A phenylalanine lies among leucines and valines on the β-strands of our target, a bacterial toxin of the BrnT family. An acidic loop borders that greasy patch, and a helix nearby carries more acidic side chains. A script mutated a nanobody against this site, each round starting from the best design so far, the parent sequence. Every structure and effect on binding here came from a prediction, and none was measured.

The target: MNFEWDEAKNRANIKKHGVSCNEAATIFADKNILSLPDEEHSEAEERWVSVGISKTLKVLFVAHLSLTPQNGGTIRIFSARKAEPDEERDYAASAVTPENRTA

The starting nanobody: QVQLQESGGGLVQAGGSLRLSCAASGITISGKHMAWYRQTPGKQRERIAIIYSSGSTDYVDSVKGRFTISRDDAKNTMYLQMNSLIPEDTAVYYCNLYLLRGGSLRVFWGRGTQVTVSS

This is the structural model for those sequences.
Amino acid sequence: MNFEWDEAKNRANIKKHGVSCNEAATIFADKNILSLPDEEHSEAEERWVSVGISKTLKVLFVAHLSLTPQNGGTIRIFSARKAEPDEERDYAASAVTPENRTA
Amino acid sequence: QVQLQESGGGLVQAGGSLRLSCAASGITISGKHMAWYRQTPGKQRERIAIIYSSGSTDYVDSVKGRFTISRDDAKNTMYLQMNSLIPEDTAVYYCNLYLLRGGSLRVFWGRGTQVTVSS
């Protein structure tokens, strides 16, 4: 799995959201990752959102393309942010403690 | 208020079949992605099948070829047809609905239905 992003957008994302694209990329190692087509924005290219837990144990919301799925594919990241508290609760299984989840 | 209600769980012999239903209220499932998860005691919740708003589907390997996820948008209901059941399929099954709008995600969960497969 390869990752790419625009470096100027990465810097803007860090300033605005406190999340780097490098940290955002780590959610793709989460075996419980949720990836959904963002049909609102998928006219010329298929845009996705993914929600997963990062290496720093934060639930992140990441907007991206999924490119060239052969050979593991390439993920182009547009933006990333921490999940809001209600998004985090809705993502995480209810009543299950964090140490019971795969990271 | 959005609610998801699972039904169709129960006790079945190995090799048998069950059909789970997930009826939604307070939200229209048309245009939304939905999934089935299952959880066994002491293990993490596992997404086993997803159906996208397009009707496209995806499955984990352990259920591929045995389980079929489907939707009936007119009845506001998602289904899971479970064939060739084995004791390892014993779990609580949860339905799940994803509301993705304006760069925000809401995830709705049902309360779960127990499926028990006896040998």
């Amino acid at each position: 799995m390869n990752f790419e992003w625009d470096e100027a957008k990465n810097r803007a994302n860090i300033k605005k959201h406190g999340v780097s694209c490098n940290e955002a990329a780590t959610i793709f190692a989460d075996k419980n990752i949720l990836s959904l087509p963002d049909e609102e924005h998928s006219e010329a290219e298929e845009r996705w959102v993914s929600v997963g837990i990062s290496k720093t144990l934060k639930v992140l919301f990441v907007a991206h393309l999924s490119l060239t799925p052969q050979n593991g594919g390439t993920i182009r990241i547009f933006s990333a942010r921490k999940a809001e508290p209600d998004e985090e609760r809705d993502y995480a299984a209810s009543a299950v403690t964090p140490e019971n989840r795969t990271a | 208020q959005v609610q998801l209600q699972e039904s169709g769980g129960g006790l079945v012999q190995a090799g048998g079949s069950l059909r789970l239903s997930c009826a939604a209220s307070g939200i229209t499932i048309s245009g939304k992605h939905m999934a089935w998860y299952r959880q066994t005691p002491g293990k993490q919740r596992e997404r086993i099948a997803i159906i996208y708003s397009s009707g496209s589907t995806d499955y984990v390997d352990s259920v591929k070829g045995r389980f079929t996820i489907s939707r009936d948008d007119a009845k506001n209901t998602m289904y899971l047809q479970m064939n060739s059941l084995i004791p390892e399929d014993t779990a609580v099954y949860y339905c799940n609905l994803y509301l993705l709008r304006g760069g925000s995600l809401r995830v709705f969960w049902g309360r779960g239905t127990q499926v028990t497969v006896s040998s």

Residues are numbered sequentially along each chain, with no antibody scheme. In the starting model, the binder's H33 and Y52 rested against target P37, and its S53 hydrogen-bonded to target E39. CDR3 placed Y98, L100 and L105 on the greasy patch, which includes that phenylalanine, F61, and made backbone hydrogen bonds to target R81, E87 and D90.

The predicted outcome of round 1, Y98->N with G103->F, was a loss of binding. In CDR3, the small, polar asparagine kept the tyrosine's contact with target L36 but gave up L34. The new phenylalanine spread over the target's F61, V62, A63 and S79 to R81, without glycine's backbone hydrogen bond to R81. The binder also lost its backbone bonds to E87 and D90 and the contact of its L100 with F61, which probably outweighed the added surface.

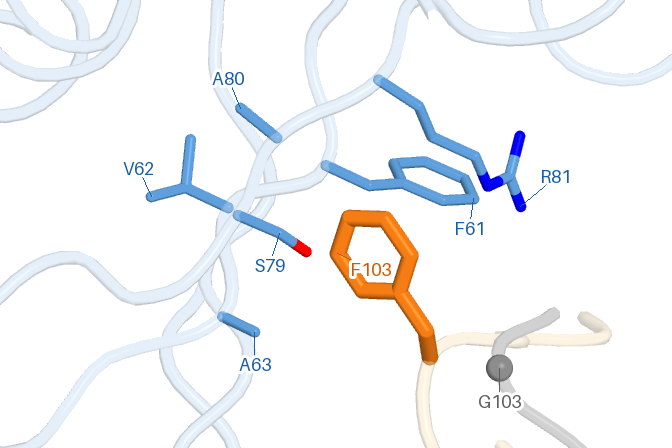
G103->F beside target F61, V62, A63, S79, A80 and R81, with the old side chain gray, the new one orange and target residues blue. Here and below, any dashes link polar atoms that lie close in one sampled model; the text goes by what most predictions agree on, which may be fewer bonds.

When round 2 put G103->F and V107->R into the binder, predicted affinity held, and the parent sequence stayed. The phenylalanine covered the same surface, this time keeping the bond to target R81. R107 traded valine's hold on target D90 for a hydrogen bond to S94, while binder L100 again left F61 and L105 lost its bond to E87. Gains and losses seem to have cancelled.

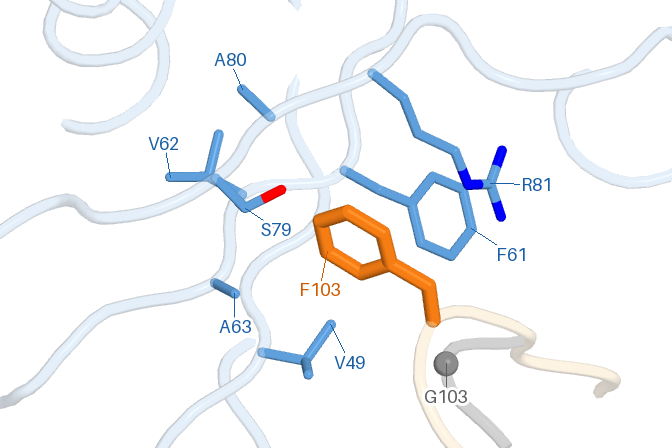
G103->F with target V49, F61, V62, A63, S79, A80 and R81.

In round 3's variant, S54->R with V107->R, modelled recognition of the target improved, making it the new parent sequence. The CDR2 serine had only grazed target E39, whereas arginine lay along it and formed a salt bridge, a natural fit for an acidic loop. R107 kept valine's backbone bond and contact with target D90, though binder R106 lost its salt bridge there. The new charge pair is a plausible, unisolated source of the gain.

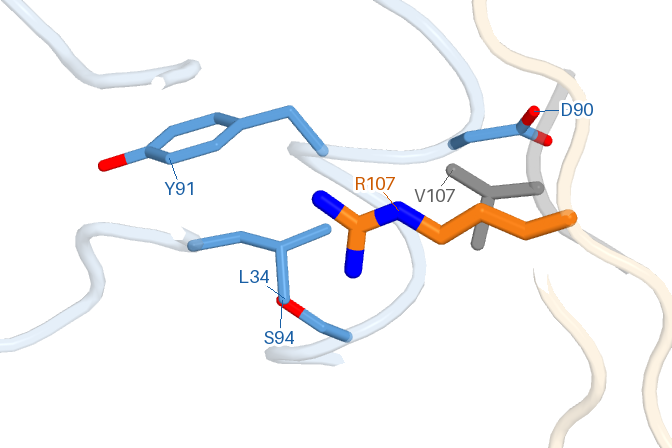
V107->R near target L34, D90, Y91 and S94.

Round 4's S53->F and L105->M produced far looser predicted binding than the parent sequence. The variant could not be placed reliably, so its contacts are unknown. Phenylalanine lacks the hydroxyl that S53 had offered target E39, and methionine replaced a leucine seated against target L36 and F61. Either change could have been responsible.

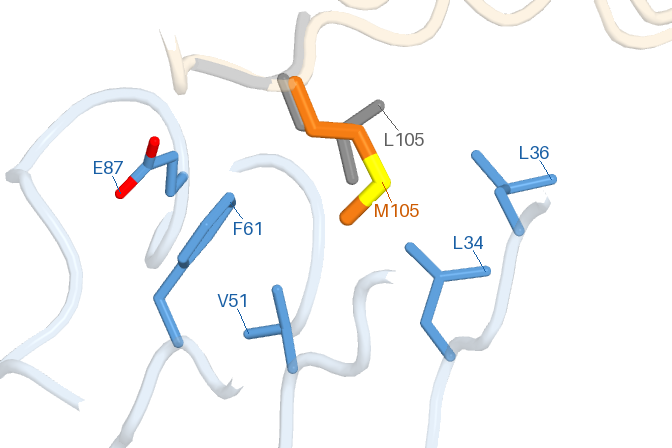
L105->M among target L34, L36, V51, F61 and E87.

With L100->K and G102->Y in round 5, the computed interaction lost much of its strength, and no dependable structure emerged. The leucine had nestled against target D38, V49 and F61, so lysine would bring a charge to a largely oily spot. Tyrosine, replacing a glycine that skimmed target E40, may also have restricted the CDR3 backbone.

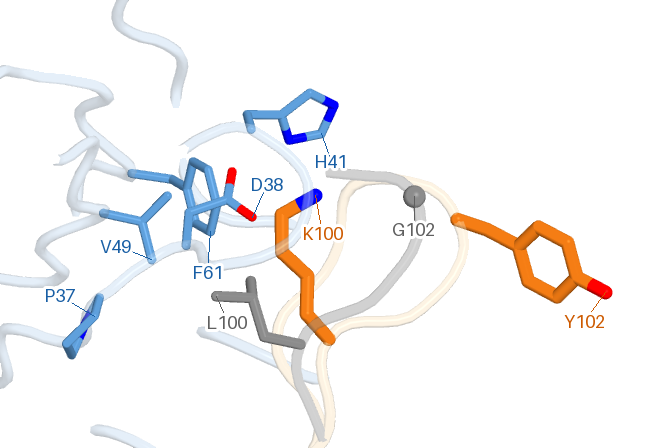
L100->K and G102->Y laid onto the earlier pose, with target P37, D38, H41, V49 and F61.

The predicted effect of round 6, I50->T with R54->Y, was much weaker binding. The model settled on no convincing arrangement. Tyrosine could not reproduce arginine's salt bridge to target E39. I50 had hardly reached target L36, but a polar threonine there might have disturbed CDR2 itself.

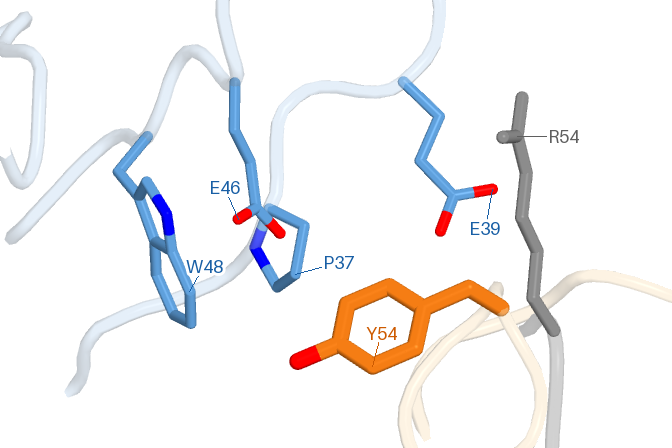
R54->Y overlaid on the earlier pose, near target P37, E39, E46 and W48.

The outcome of I50->Y and R54->P in round 7 was a large predicted loss of binding, again with the placement uncertain. A tyrosine may have been too bulky beside target L36. Proline removed the charge facing target E39 and would also constrain the turn of CDR2.

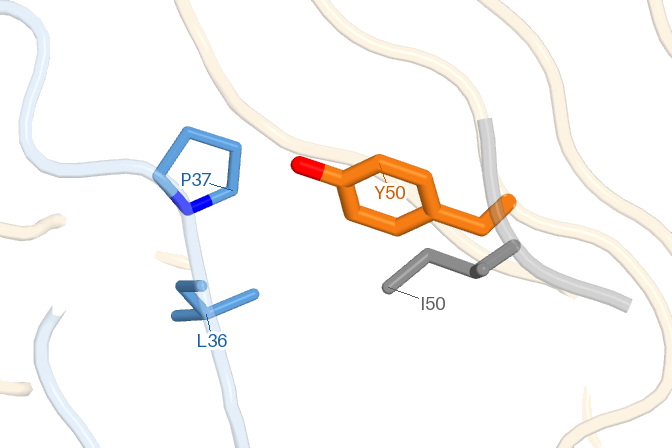
I50->Y next to target L36 and P37.

When H33->V and S104->Y went into the binder in round 8, predicted affinity fell sharply and the docking became unreliable. The CDR1 histidine had rested on target L36 and P37 and hydrogen-bonded to the P37 backbone, a bond that valine's side chain cannot make. Tyrosine also added bulk where serine had brushed target F61, R81 and E87.

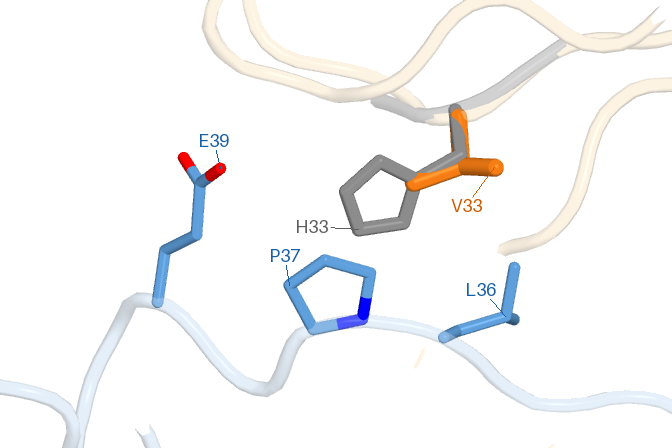
H33->V superimposed on the earlier pose, with target L36, P37 and E39.

In the Y52->G and R106->S variant of round 9, modelled recognition was far poorer than in the parent sequence, with no trustworthy complex to inspect. Glycine removed the ring lying against target P37, and aromatic rings are good partners for proline. R106 had been only loosely near target D86 and D90, so the missing ring is the likelier cause.

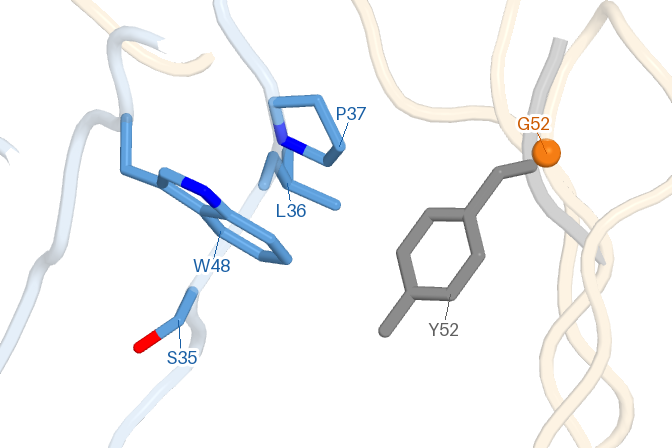
Y52->G set onto the earlier pose, beside target S35, L36, P37 and W48.

Round 10's R54->G and R107->V produced looser predicted binding. Glycine gave up the salt bridge to target E39 and found no lasting contact. The restored valine held target D90 just as arginine had, and binder W109 gained a contact with target A93. That pattern points toward position 54 as the source of the loss.

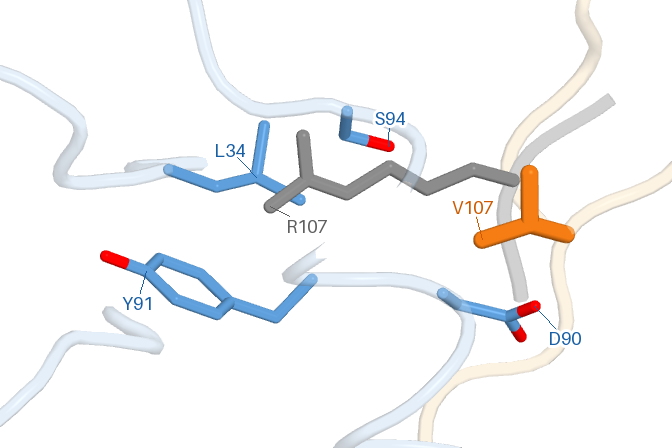
R107->V with target L34, D90, Y91 and S94.

The interaction made by round 11's variant, S53->Y with R107->L, kept about the same computed strength, and the parent sequence was retained. Tyrosine exchanged serine's hydrogen bond for packing against target P37 and E39, while binder R54 lost its hold on E39. Leucine kept the backbone bond to target D90 and reached L34, as did binder L105, and R106 regained its salt bridge to D90. These gains apparently offset the losses at the acidic loop.

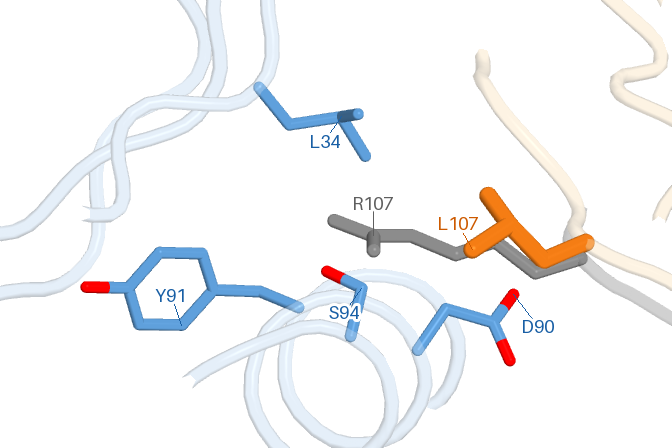
R107->L alongside target L34, D90, Y91 and S94.

The expected effect of S53->R and G103->S in round 12 was weaker binding. Arginine replaced the hydrogen bond to target E39 with a salt bridge, and serine preserved glycine's backbone bond to R81. However, binder L100 lost touch with target F61, as it had whenever position 103 held phenylalanine. Even a small side chain there may nudge CDR3 out of place.

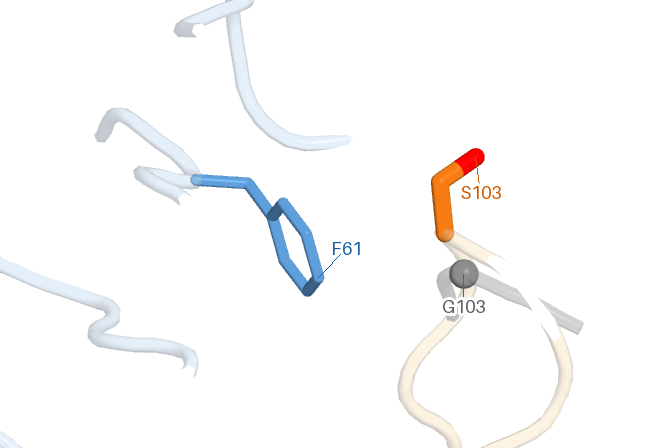
G103->S near target F61.

The predicted outcome of round 13, R54->K with S104->L, was a gain in binding, and this became the parent sequence. Lysine still lay against target E39, though without arginine's salt bridge, so that bridge was evidently dispensable. Leucine made only glancing contact with target R81, E84 and E87, much as serine had with F61, R81 and E87. The contacts do not explain the gain.

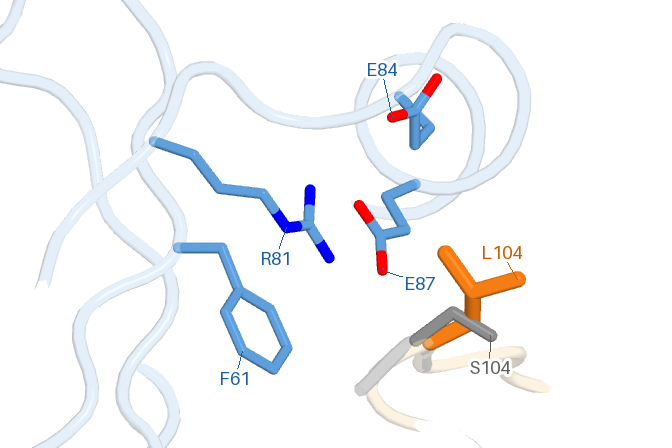
S104->L with target F61, R81, E84 and E87.

When round 14 introduced Y52->H and R101->V, predicted affinity dropped steeply, and the binder's position could no longer be trusted. Y52 had been lying against target P37 and W48, which a smaller, more polar ring might cover poorly. R101 had scarcely met target E40, though valine did remove a positive charge near the acidic loop.

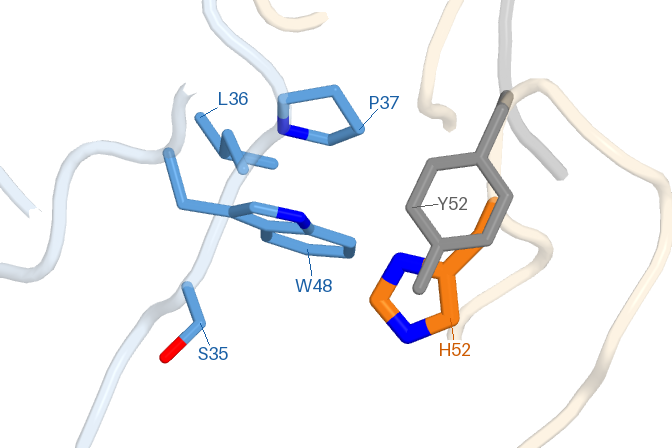
Y52->H beside target S35, L36, P37 and W48.

In round 15's Y98->I and L100->V variant, modelled recognition was much poorer. Isoleucine kept tyrosine's contacts with target L34 and L36. The shorter valine, however, lost leucine's packing against D38, V49 and F61 and merely grazed L36 and V49. New contacts between framework R45 and target S94 did not compensate, and an underfilled patch seems the best explanation.

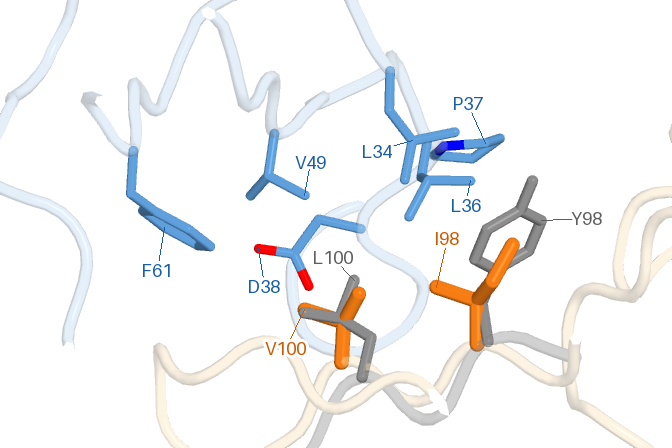
L100->V and Y98->I over target L34, L36, P37, D38, V49 and F61.

K54->G and L100->F, in round 16, produced far looser computed binding than the parent sequence. Glycine again let go of target E39. Phenylalanine touched target L36 and V49 but missed D38 and F61, and binder G102 lost a backbone hydrogen bond to target E40. Being large and hydrophobic did not appear to be enough at position 100, although the glycine may share the blame.

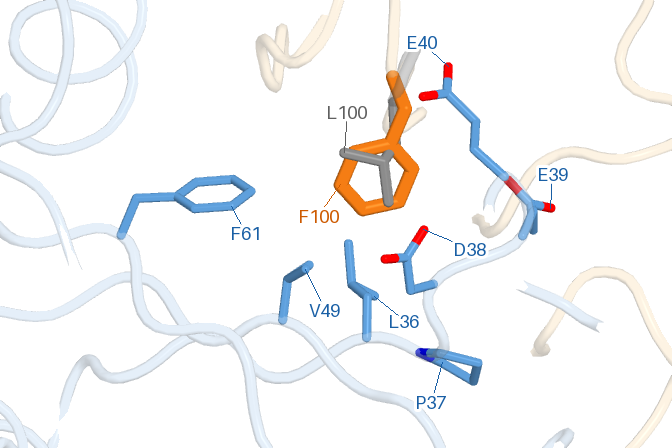
L100->F among target L36, P37, D38, E39, E40, V49 and F61.

With Y98->M and R106->Y in round 17, the predicted interaction gained strength, giving a new parent sequence. Methionine kept the contacts with target L34 and L36, while Y106 made no steady contact where arginine had brushed D90. The binder shifted on the target, and its framework R47 gained a hydrogen bond to the backbone of target I33. A flexible methionine may have allowed that settling, but the two mutations were not tested apart.

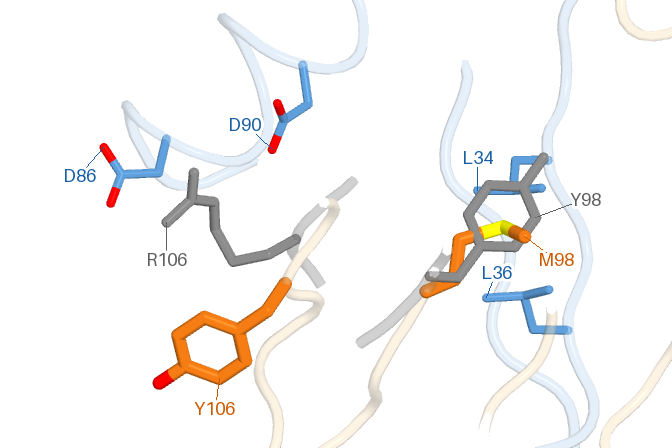
Y98->M and R106->Y with target L34, L36, D86 and D90.

The computed effect of round 18, L100->I with L105->P, was much weaker binding. Isoleucine kept target L36 and V49 but lost D38 and F61. Proline, which has no backbone NH, gave up leucine's bond to E87 and settled onto target L34, L36, V49, V51 and F61. The binder moved, bringing its L104 against F61 and E87 and its Y106 against D90, but H33, R47 and G103 lost their hydrogen bonds to target P37, I33 and R81. The extra packing apparently could not replace those bonds.

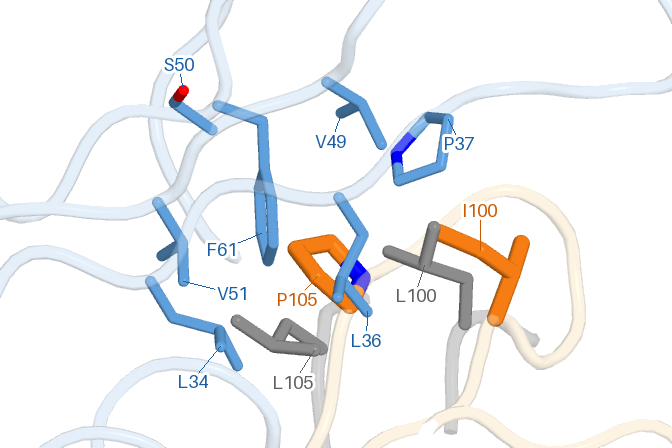
L105->P and L100->I, with the old binder laid onto the new pose, near target L34, L36, P37, V49, S50, V51 and F61.

The best design overall came from round 17. It carried S54->K, Y98->M, S104->L, R106->Y and V107->R, and was predicted to bind far better than the start, with a confidently modelled interface.

Its sequence: QVQLQESGGGLVQAGGSLRLSCAASGITISGKHMAWYRQTPGKQRERIAIIYSKGSTDYVDSVKGRFTISRDDAKNTMYLQMNSLIPEDTAVYYCNLMLLRGGLLYRFWGRGTQVTVSS

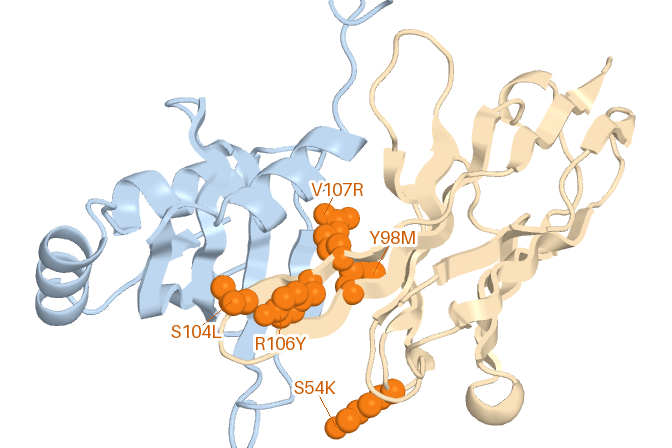
The final complex, with the target pale blue, the binder pale orange and side chains that differ from the start as orange spheres.

Because the mutations came in pairs, the lessons are inferences. The predictions favor a binder that covers the target's L34, L36, V49 and F61 with well-fitted hydrophobic side chains. That means methionine or tyrosine at binder position 98 and, above all, leucine at 100, where every replacement appeared in a much poorer variant. Around target P37, they favor keeping the binder's H33 and Y52. Facing target E39, they favor a long, basic side chain at 54, with or without a salt bridge, next to serine at 53 or perhaps tyrosine.

Along the target's R81, E87 and D90, the predictions favor keeping the backbone hydrogen bonds of binder G103 and L105. Position 107 is more forgiving, since valine, leucine and arginine all reached D90. The framework can contribute too, with R47 bonding to target I33 and W109 to D90. The changes to avoid are a charged or differently shaped side chain at 100, glycine at 54, proline at 54 or 105, and added bulk that buys contact area at the expense of those hydrogen bonds.